# A nanobody against RelE: review of the interface

Target, the addiction module toxin RelE from Bacteroidia (possibly one domain of it): MRIISKKALQDFYSQYPDSKIPLENWYRIVKKEQWTCFTDIKKTFNTVDNVGNKRYIFNIKGNDYRIVTIIQFTI

Starting binder, a 118-residue nanobody (VHH): QVQLQESGGGLVQAGGSLRLSCAASGTTSGISGRGWYRQAPGKERELVAGIYSSGSTEYADSVKSRFTISRDNAKNTVYLQMNSLKPEDTAVYYCAALEGIIISKRYWGQGTQVTVSS

Predicted structure:
């Protein structure tokens, strides 16, 4: 799984403080998860979109923020 | 920050048409996408149509073939042409702009009411 660095995340929410808690919660969950398919992701983040090319879009704090993550499932 | 101004909402009879406009002003560099969302009373705000910097478009299944998103980059304006309107299209329509690529903030207009009478 390729996710944004913690520093880049911190730089973002320093500009948008209301995104801090939602993004930190997202980051904590994503770092811990061992998803094997798209259905596994949707069980945790029911609004996630699969946009192809191993890219998944997460909606953060409703529709206010959006993060793109590359996820390659492990066997 | 980007500022968004909607216009073109109103009351229309079923089967009619409306064209919504959304002018962007302020800081428009870094905008990766523009779009329209709608929210009916008691429902969640939903995507209606989007257009990305690449020119790629997307539509909600409920509005495909009836609604068309377009843009005029010289005027920093996006449009939503709404044809064959139905009472279920009644909602507040919000213009949106997406700033950023990997992590993005969505900006909203104030909303414009569209009411479709039977």

The site combined a target strand around Arg66 and Val68, a hydrophobic patch including Leu9 and Phe12, and loops carrying Tyr16, Asn63 and Asp64. The nanobody approached mainly through CDR3, where Ile102, Ser104 and Arg106 paired their backbones with target Val68, Arg66 and Asp64, respectively. Numbering runs sequentially along each chain, not by an antibody scheme.

All structures and binding outcomes here were computed, not measured. Each candidate was built on the best design so far, the baseline, and compared with it.

## The CDR3 strand and its neighbours

The first candidate combined I102M, S104L and R106F, and amounted to a predicted setback. These mutations replaced all three residues that paired with the target backbone, and Phe106 could not reproduce the hydrogen bond from Arg106 to the backbone of target Asn63. No reliable pose emerged, and the loss could not be assigned to any one mutation.

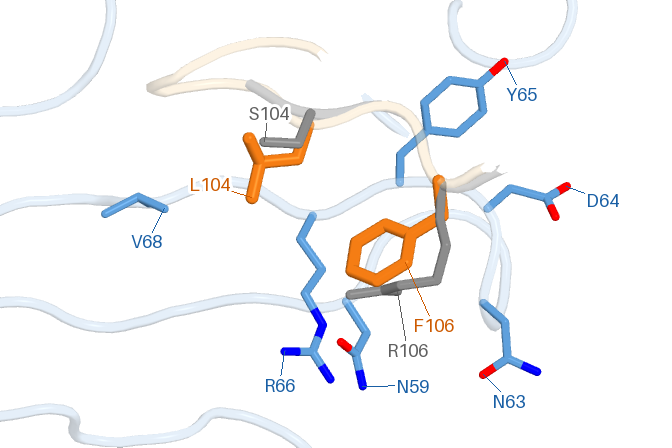
R106F and S104L beside target Asn59, Asn63, Asp64, Tyr65, Arg66 and Val68, with old side chains gray, new ones orange and target residues blue. Each close-up shows one of several predicted models, with close polar atoms joined by dashes; the description keeps to bonds found in a majority of the models.

For I102P, the model expected binding to fall sharply. Binder Ile102 had shared a backbone hydrogen bond with target Val68, whereas the mutant could not be placed with confidence. Proline lacks an amide hydrogen and restricts the backbone, so it plausibly disrupted the strand pairing.

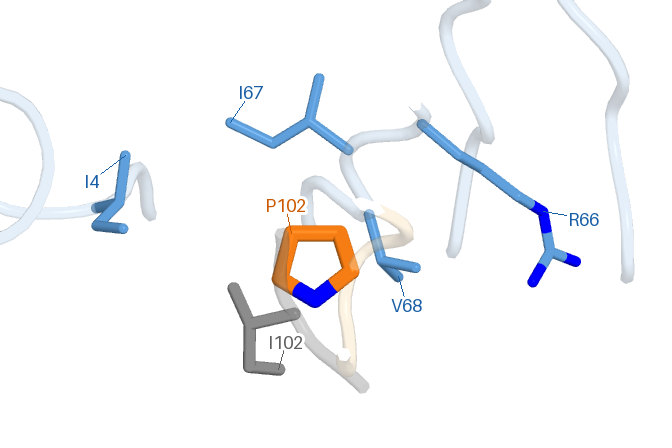
I102P laid onto the earlier design's pose, near target Ile4, Arg66, Ile67 and Val68.

S104T was predicted to make a much worse binder. Serine had paired with the backbone of target Arg66, and threonine left the docking uncertain. Since threonine keeps the hydroxyl and adds only a methyl group, the result suggested very little spare room here.

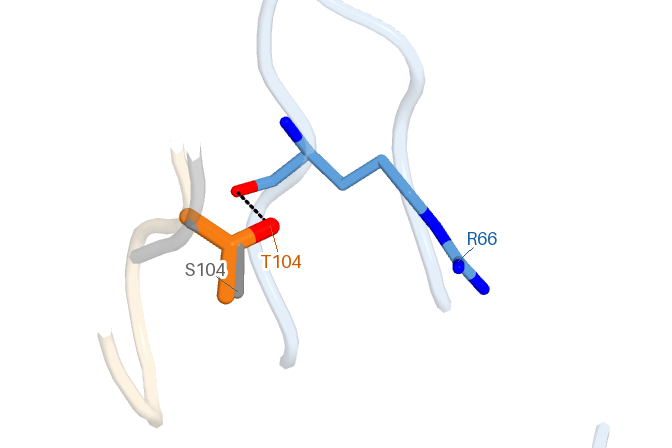
S104T beside target Arg66.

Carrying K105I, the binder fell far below the baseline in predicted binding. Lys105 had rested against target Tyr16 and Tyr65; the mutant had no dependable pose. A long, flexible lysine can lie along aromatic rings while keeping its charge in water, which a short, branched isoleucine probably could not imitate.

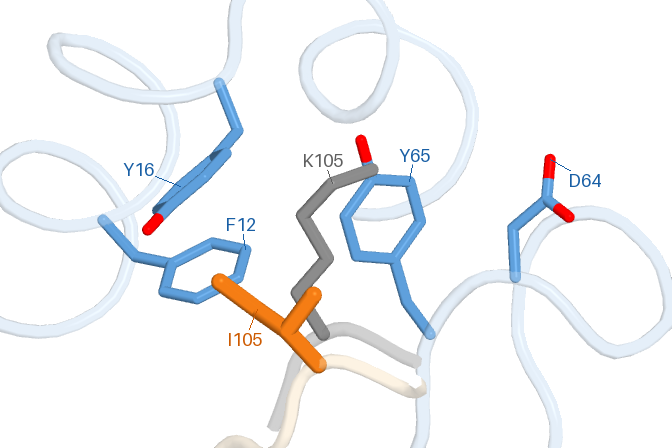
K105I with target Phe12, Tyr16, Asp64 and Tyr65.

As for R34M, E58D and K105R together, the modelled binder ended up binding worse, and its placement was unresolved. Arg34 in CDR1 and Glu58 in CDR2 had made no consistent target contact. Exchanging Lys105 for arginine kept the charge but put a broader group by the target tyrosines. That made it a suspect, although this combination could not establish the cause.

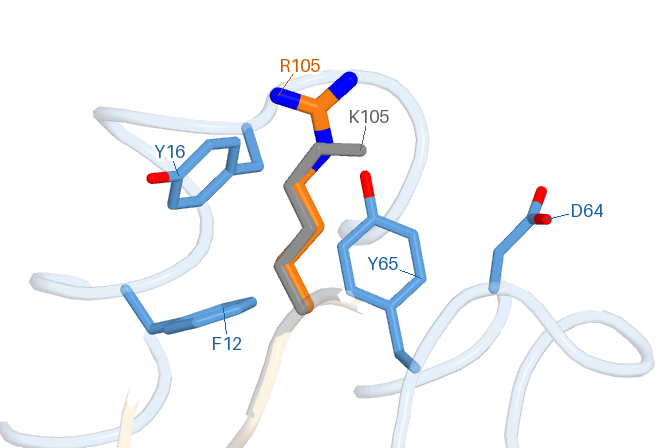
K105R with target Phe12, Tyr16, Asp64 and Tyr65.

There was reason to expect that E99D would make binding neither stronger nor weaker. Binder Glu99 had hydrogen-bonded to target Tyr16, which the shorter aspartate only grazed. That bond apparently contributed little, and the baseline kept glutamate.

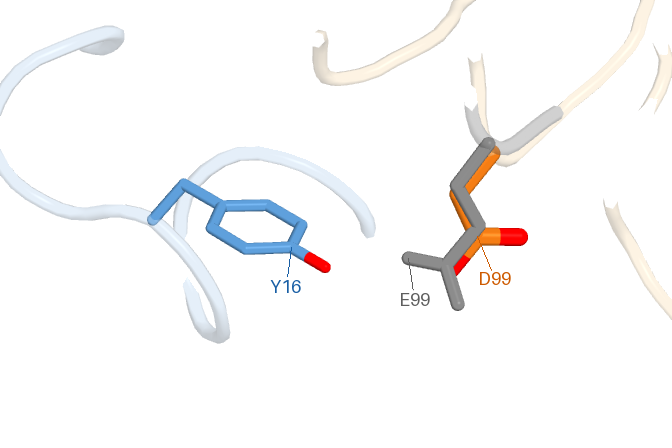
E99D beside target Tyr16.

The predicted verdict on I102D was a large setback. Where isoleucine had paired with target Val68, aspartate gave no trustworthy arrangement. Aspartate is a poor strand former and holds its charge close to the backbone, either of which might have unsettled the pairing. The starting design remained the baseline.

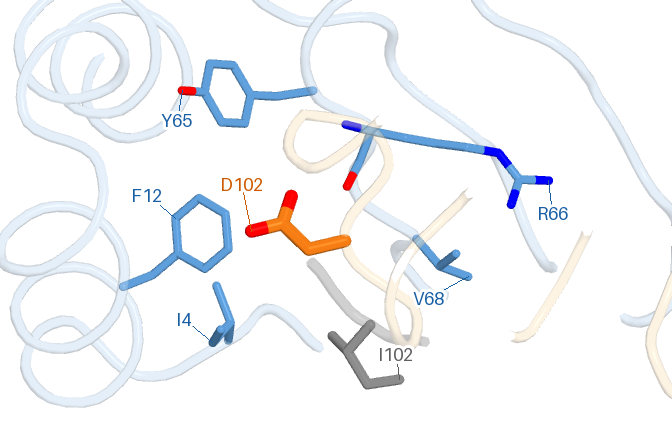
I102D laid onto the earlier design's pose, near target Ile4, Phe12, Tyr65, Arg66 and Val68.

## The CDR loops and the hydrophobic patch

For S32H, S54D and I101E together, the model expected binding to rise. Position 32 in CDR1 and position 54 in CDR2 had no lasting target contact before or after. In CDR3, Ile101 had brushed target Val68, and Glu101 brushed both Val68 and Arg66. An acid near that arginine might have helped, but no mutation was tested alone.

The clearer changes lay elsewhere. Binder Arg45 gained packing against target Asn63, Ile103 against Leu23, and Ser104 against Arg66. Binder Arg106 lost its hydrogen bond to the Asn63 backbone, and Tyr107 lost its bond to target Tyr16. This suggested a small reseating of the nanobody. All three mutations entered the baseline.

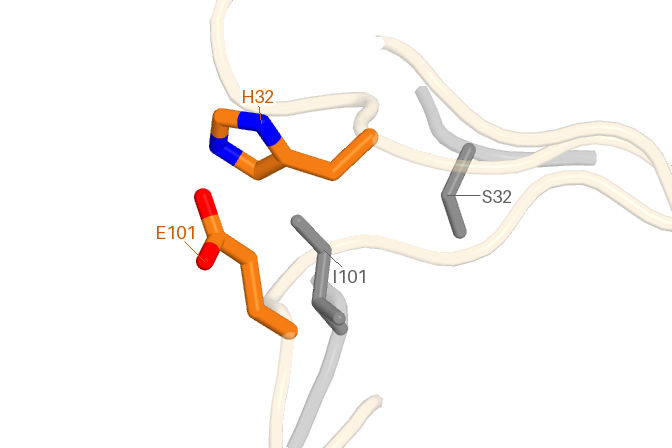
I101E and S32H, with no target residue close enough to be drawn.

I102W was probably a neutral change, by the model's estimate. In the new baseline, binder Ile102 lay against target Ile4. Tryptophan packed against target Val68 and Ile70 instead and preserved the backbone bond to Val68. The position evidently had room for bulk without rewarding it, and isoleucine stayed.

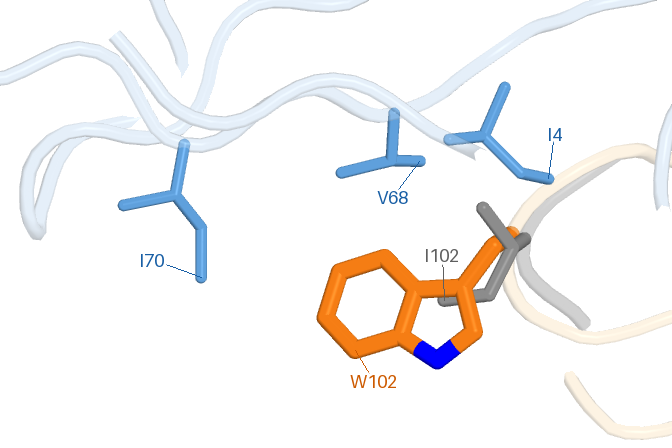
I102W with target Ile4, Val68 and Ile70.

With I103F, the candidate underperformed the baseline in predicted binding. Binder Ile103 had nestled among target Ile4, Leu9, Phe12, Leu23 and Ile67. Phenylalanine kept those partners and added Ala8, but binder Ser104 stopped packing against target Arg66. The ring may have been too large to settle into the pocket without shifting the strand, so touching more residues did not mean fitting better.

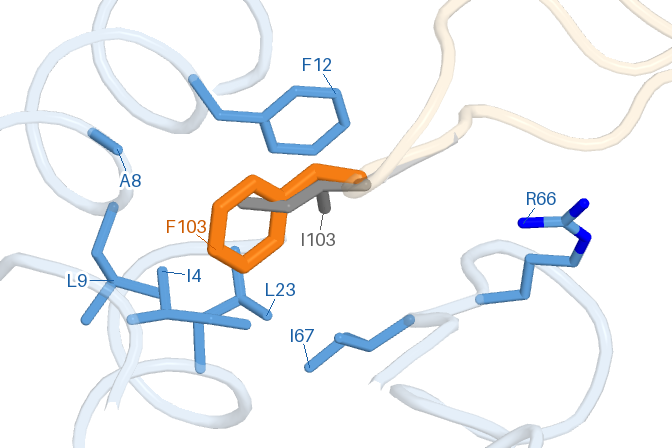
I103F among target Ile4, Ala8, Leu9, Phe12, Leu23, Arg66 and Ile67.

As for I102K, the binder was predicted to bind about as well as before. Lysine retained the backbone bond to target Val68 but gave up packing on Ile4, and binder Ser104 again lost its packing on target Arg66. That loss therefore did not always carry a penalty. With the tryptophan result, this suggested that backbone pairing mattered more at position 102 than hydrophobicity. The mutation was not kept.

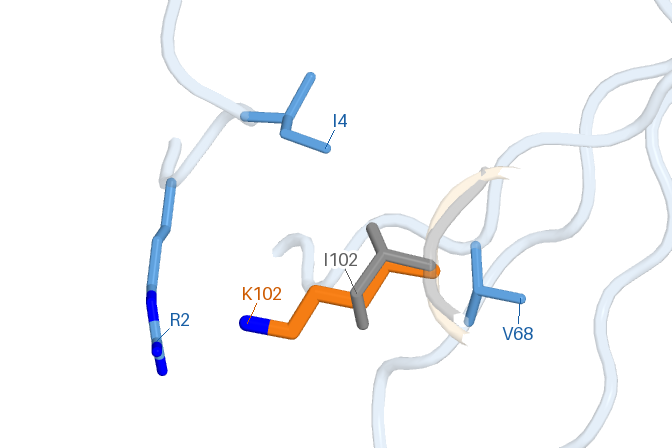
I102K with target Arg2, Ile4 and Val68.

## Around target Asn63, Arg66 and Ile67

There was reason to expect weaker binding from R106T. In this baseline, binder Arg106 hydrogen-bonded to target Asn59 and the Tyr65 backbone, and lay against Arg66 despite their shared charge. Threonine kept the backbone pairing with Asp64, packed against it, and bonded to the Asn63 and Asp64 backbones, but lost the longer-reaching contacts. Binder Arg45 also lost its packing on Asn63, Trp108 its bond to that residue's backbone, and Ser104 its packing on Arg66. Arginine's reach seemed to outweigh the charge repulsion.

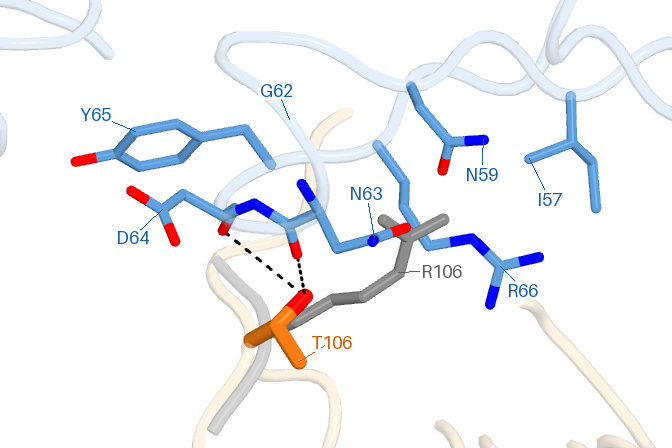
R106T with target Ile57, Asn59, Gly62, Asn63, Asp64, Tyr65 and Arg66.

In summary, L98A was a predicted setback. Binder Leu98 had packed against target Arg66, which alanine scarcely reached, and binder Arg106 lost its bond to the target Tyr65 backbone. Leucine probably covered the nonpolar stem of Arg66 and helped steady the neighbouring contacts.

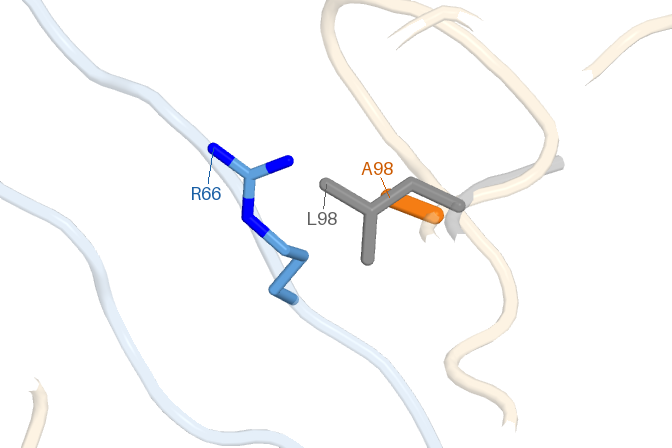
L98A beside target Arg66.

For I103Y, the model expected a steep fall in binding. The close fit of binder Ile103 in the hydrophobic pocket gave way to an uncertain pose. Tyrosine brought the bulk of phenylalanine plus a hydroxyl that would be costly to bury without a partner, which could explain why it fared worse still. None of these three mutations was retained.

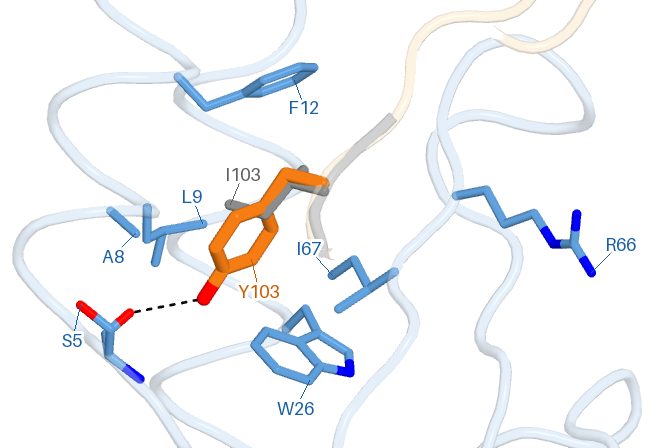
I103Y with target Ser5, Ala8, Leu9, Phe12, Trp26, Arg66 and Ile67.

## CDR2 and CDR3 along the target strands

E58D alone was predicted to make a better binder. In this baseline, Glu58 of CDR2 packed against target Val51. Aspartate kept that contact and added a salt bridge to target Arg55, presumably because the shorter chain positioned its carboxylate better. Binder Arg106 also regained its bond to the target Asn63 backbone, and its charge no longer sat close to that of Arg66.

E58D joined the baseline. It had appeared earlier with R34M and K105R on the starting design, a reminder that an unfavorable combination can contain a useful mutation.

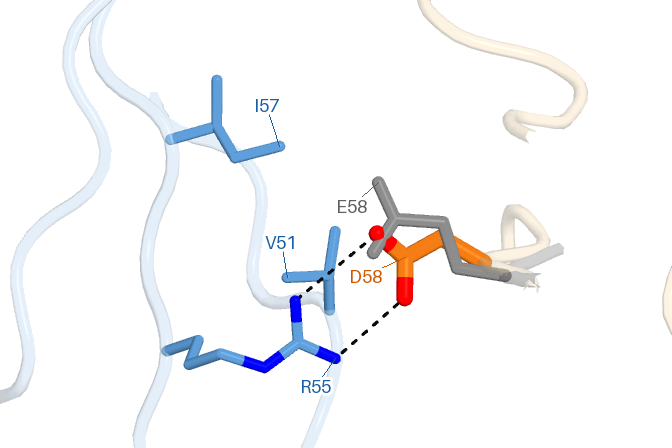
E58D with target Val51, Arg55 and Ile57.

Carrying Y52R, L98M and I103F, the candidate trailed the baseline by a wide margin in predicted binding. Tyr52 of CDR2 had only skimmed target Ile57 and Arg66, whereas Arg52 put a positive charge near target Arg55. Met98 packed against Arg66 as leucine had, and Phe103 again added target Ala8 to its pocket contacts. Binder Arg106 gained a bond to the target Gly62 backbone. I103F had already been unfavorable alone, and charge repulsion may have deepened the loss, but the contributions of Y52R and L98M were not separated.

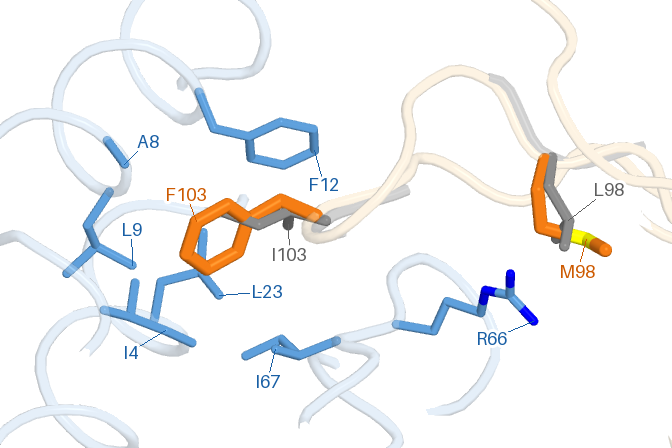
I103F and L98M with target Ile4, Ala8, Leu9, Phe12, Leu23, Arg66 and Ile67.

As for S104V, predicted binding ended up far worse. By now, binder Ser104 engaged target Arg66 through backbone pairing, a further hydrogen bond and packing. With valine, no convincing complex was found. Valine lacks the hydroxyl, but threonine had kept it and also fared badly, so added bulk beside the backbone was the likelier shared cause. Serine stayed.

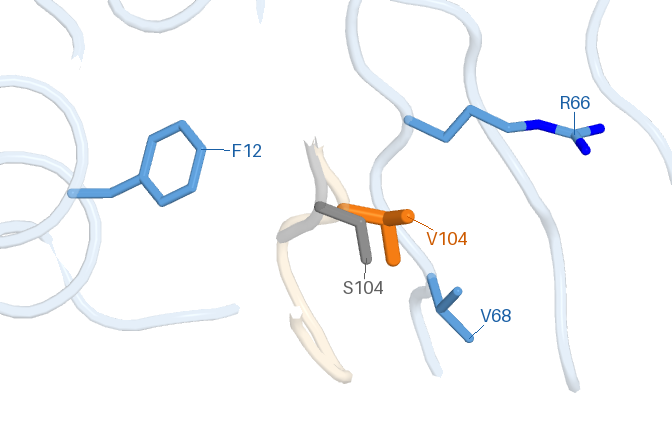
S104V with target Phe12, Arg66 and Val68.

## The whole interface

The best design carried S32H, S54D, E58D and I101E. It was predicted to bind far better than the start, although its interface was modelled with only moderate confidence.

Final binder: QVQLQESGGGLVQAGGSLRLSCAASGTTSGIHGRGWYRQAPGKERELVAGIYSDGSTDYADSVKSRFTISRDNAKNTVYLQMNSLKPEDTAVYYCAALEGEIISKRYWGQGTQVTVSS

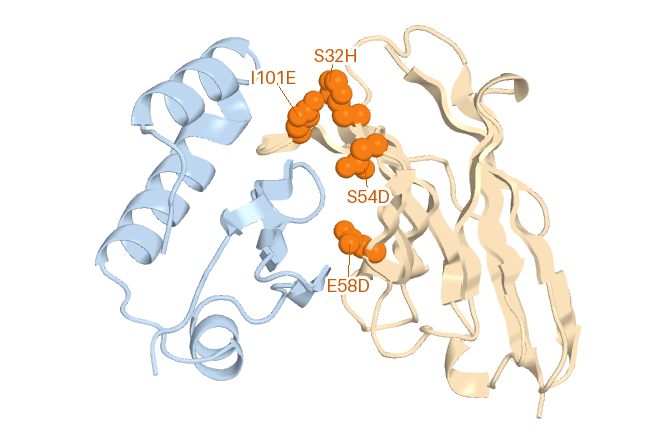
The final complex, with the target pale blue, the binder pale orange and side chains that differ from the start as orange spheres.

The predictions favored a CDR3 that paired its backbone with target Asp64, Arg66 and Val68. Along it, they preferred a compact hydrophobic isoleucine at binder position 103, a small serine at 104, a flexible lysine at 105 against the target tyrosines, and a long, hydrogen-bonding arginine at 106. Binder Leu98 supplied useful packing against target Arg66. Outside CDR3, a short acid at binder position 58 suited target Arg55, while framework Glu44 rested on target Thr47, and Arg45 and Trp108 on target Asn63.

Binder position 99 accepted either acid, and position 102 tolerated tryptophan or lysine. The predictions argued against proline or aspartate at 102, aromatic rings at 103, branching at 104 or 105, and shorter side chains at 98 or 106. More tentatively, they disfavored a positive charge near target Arg55.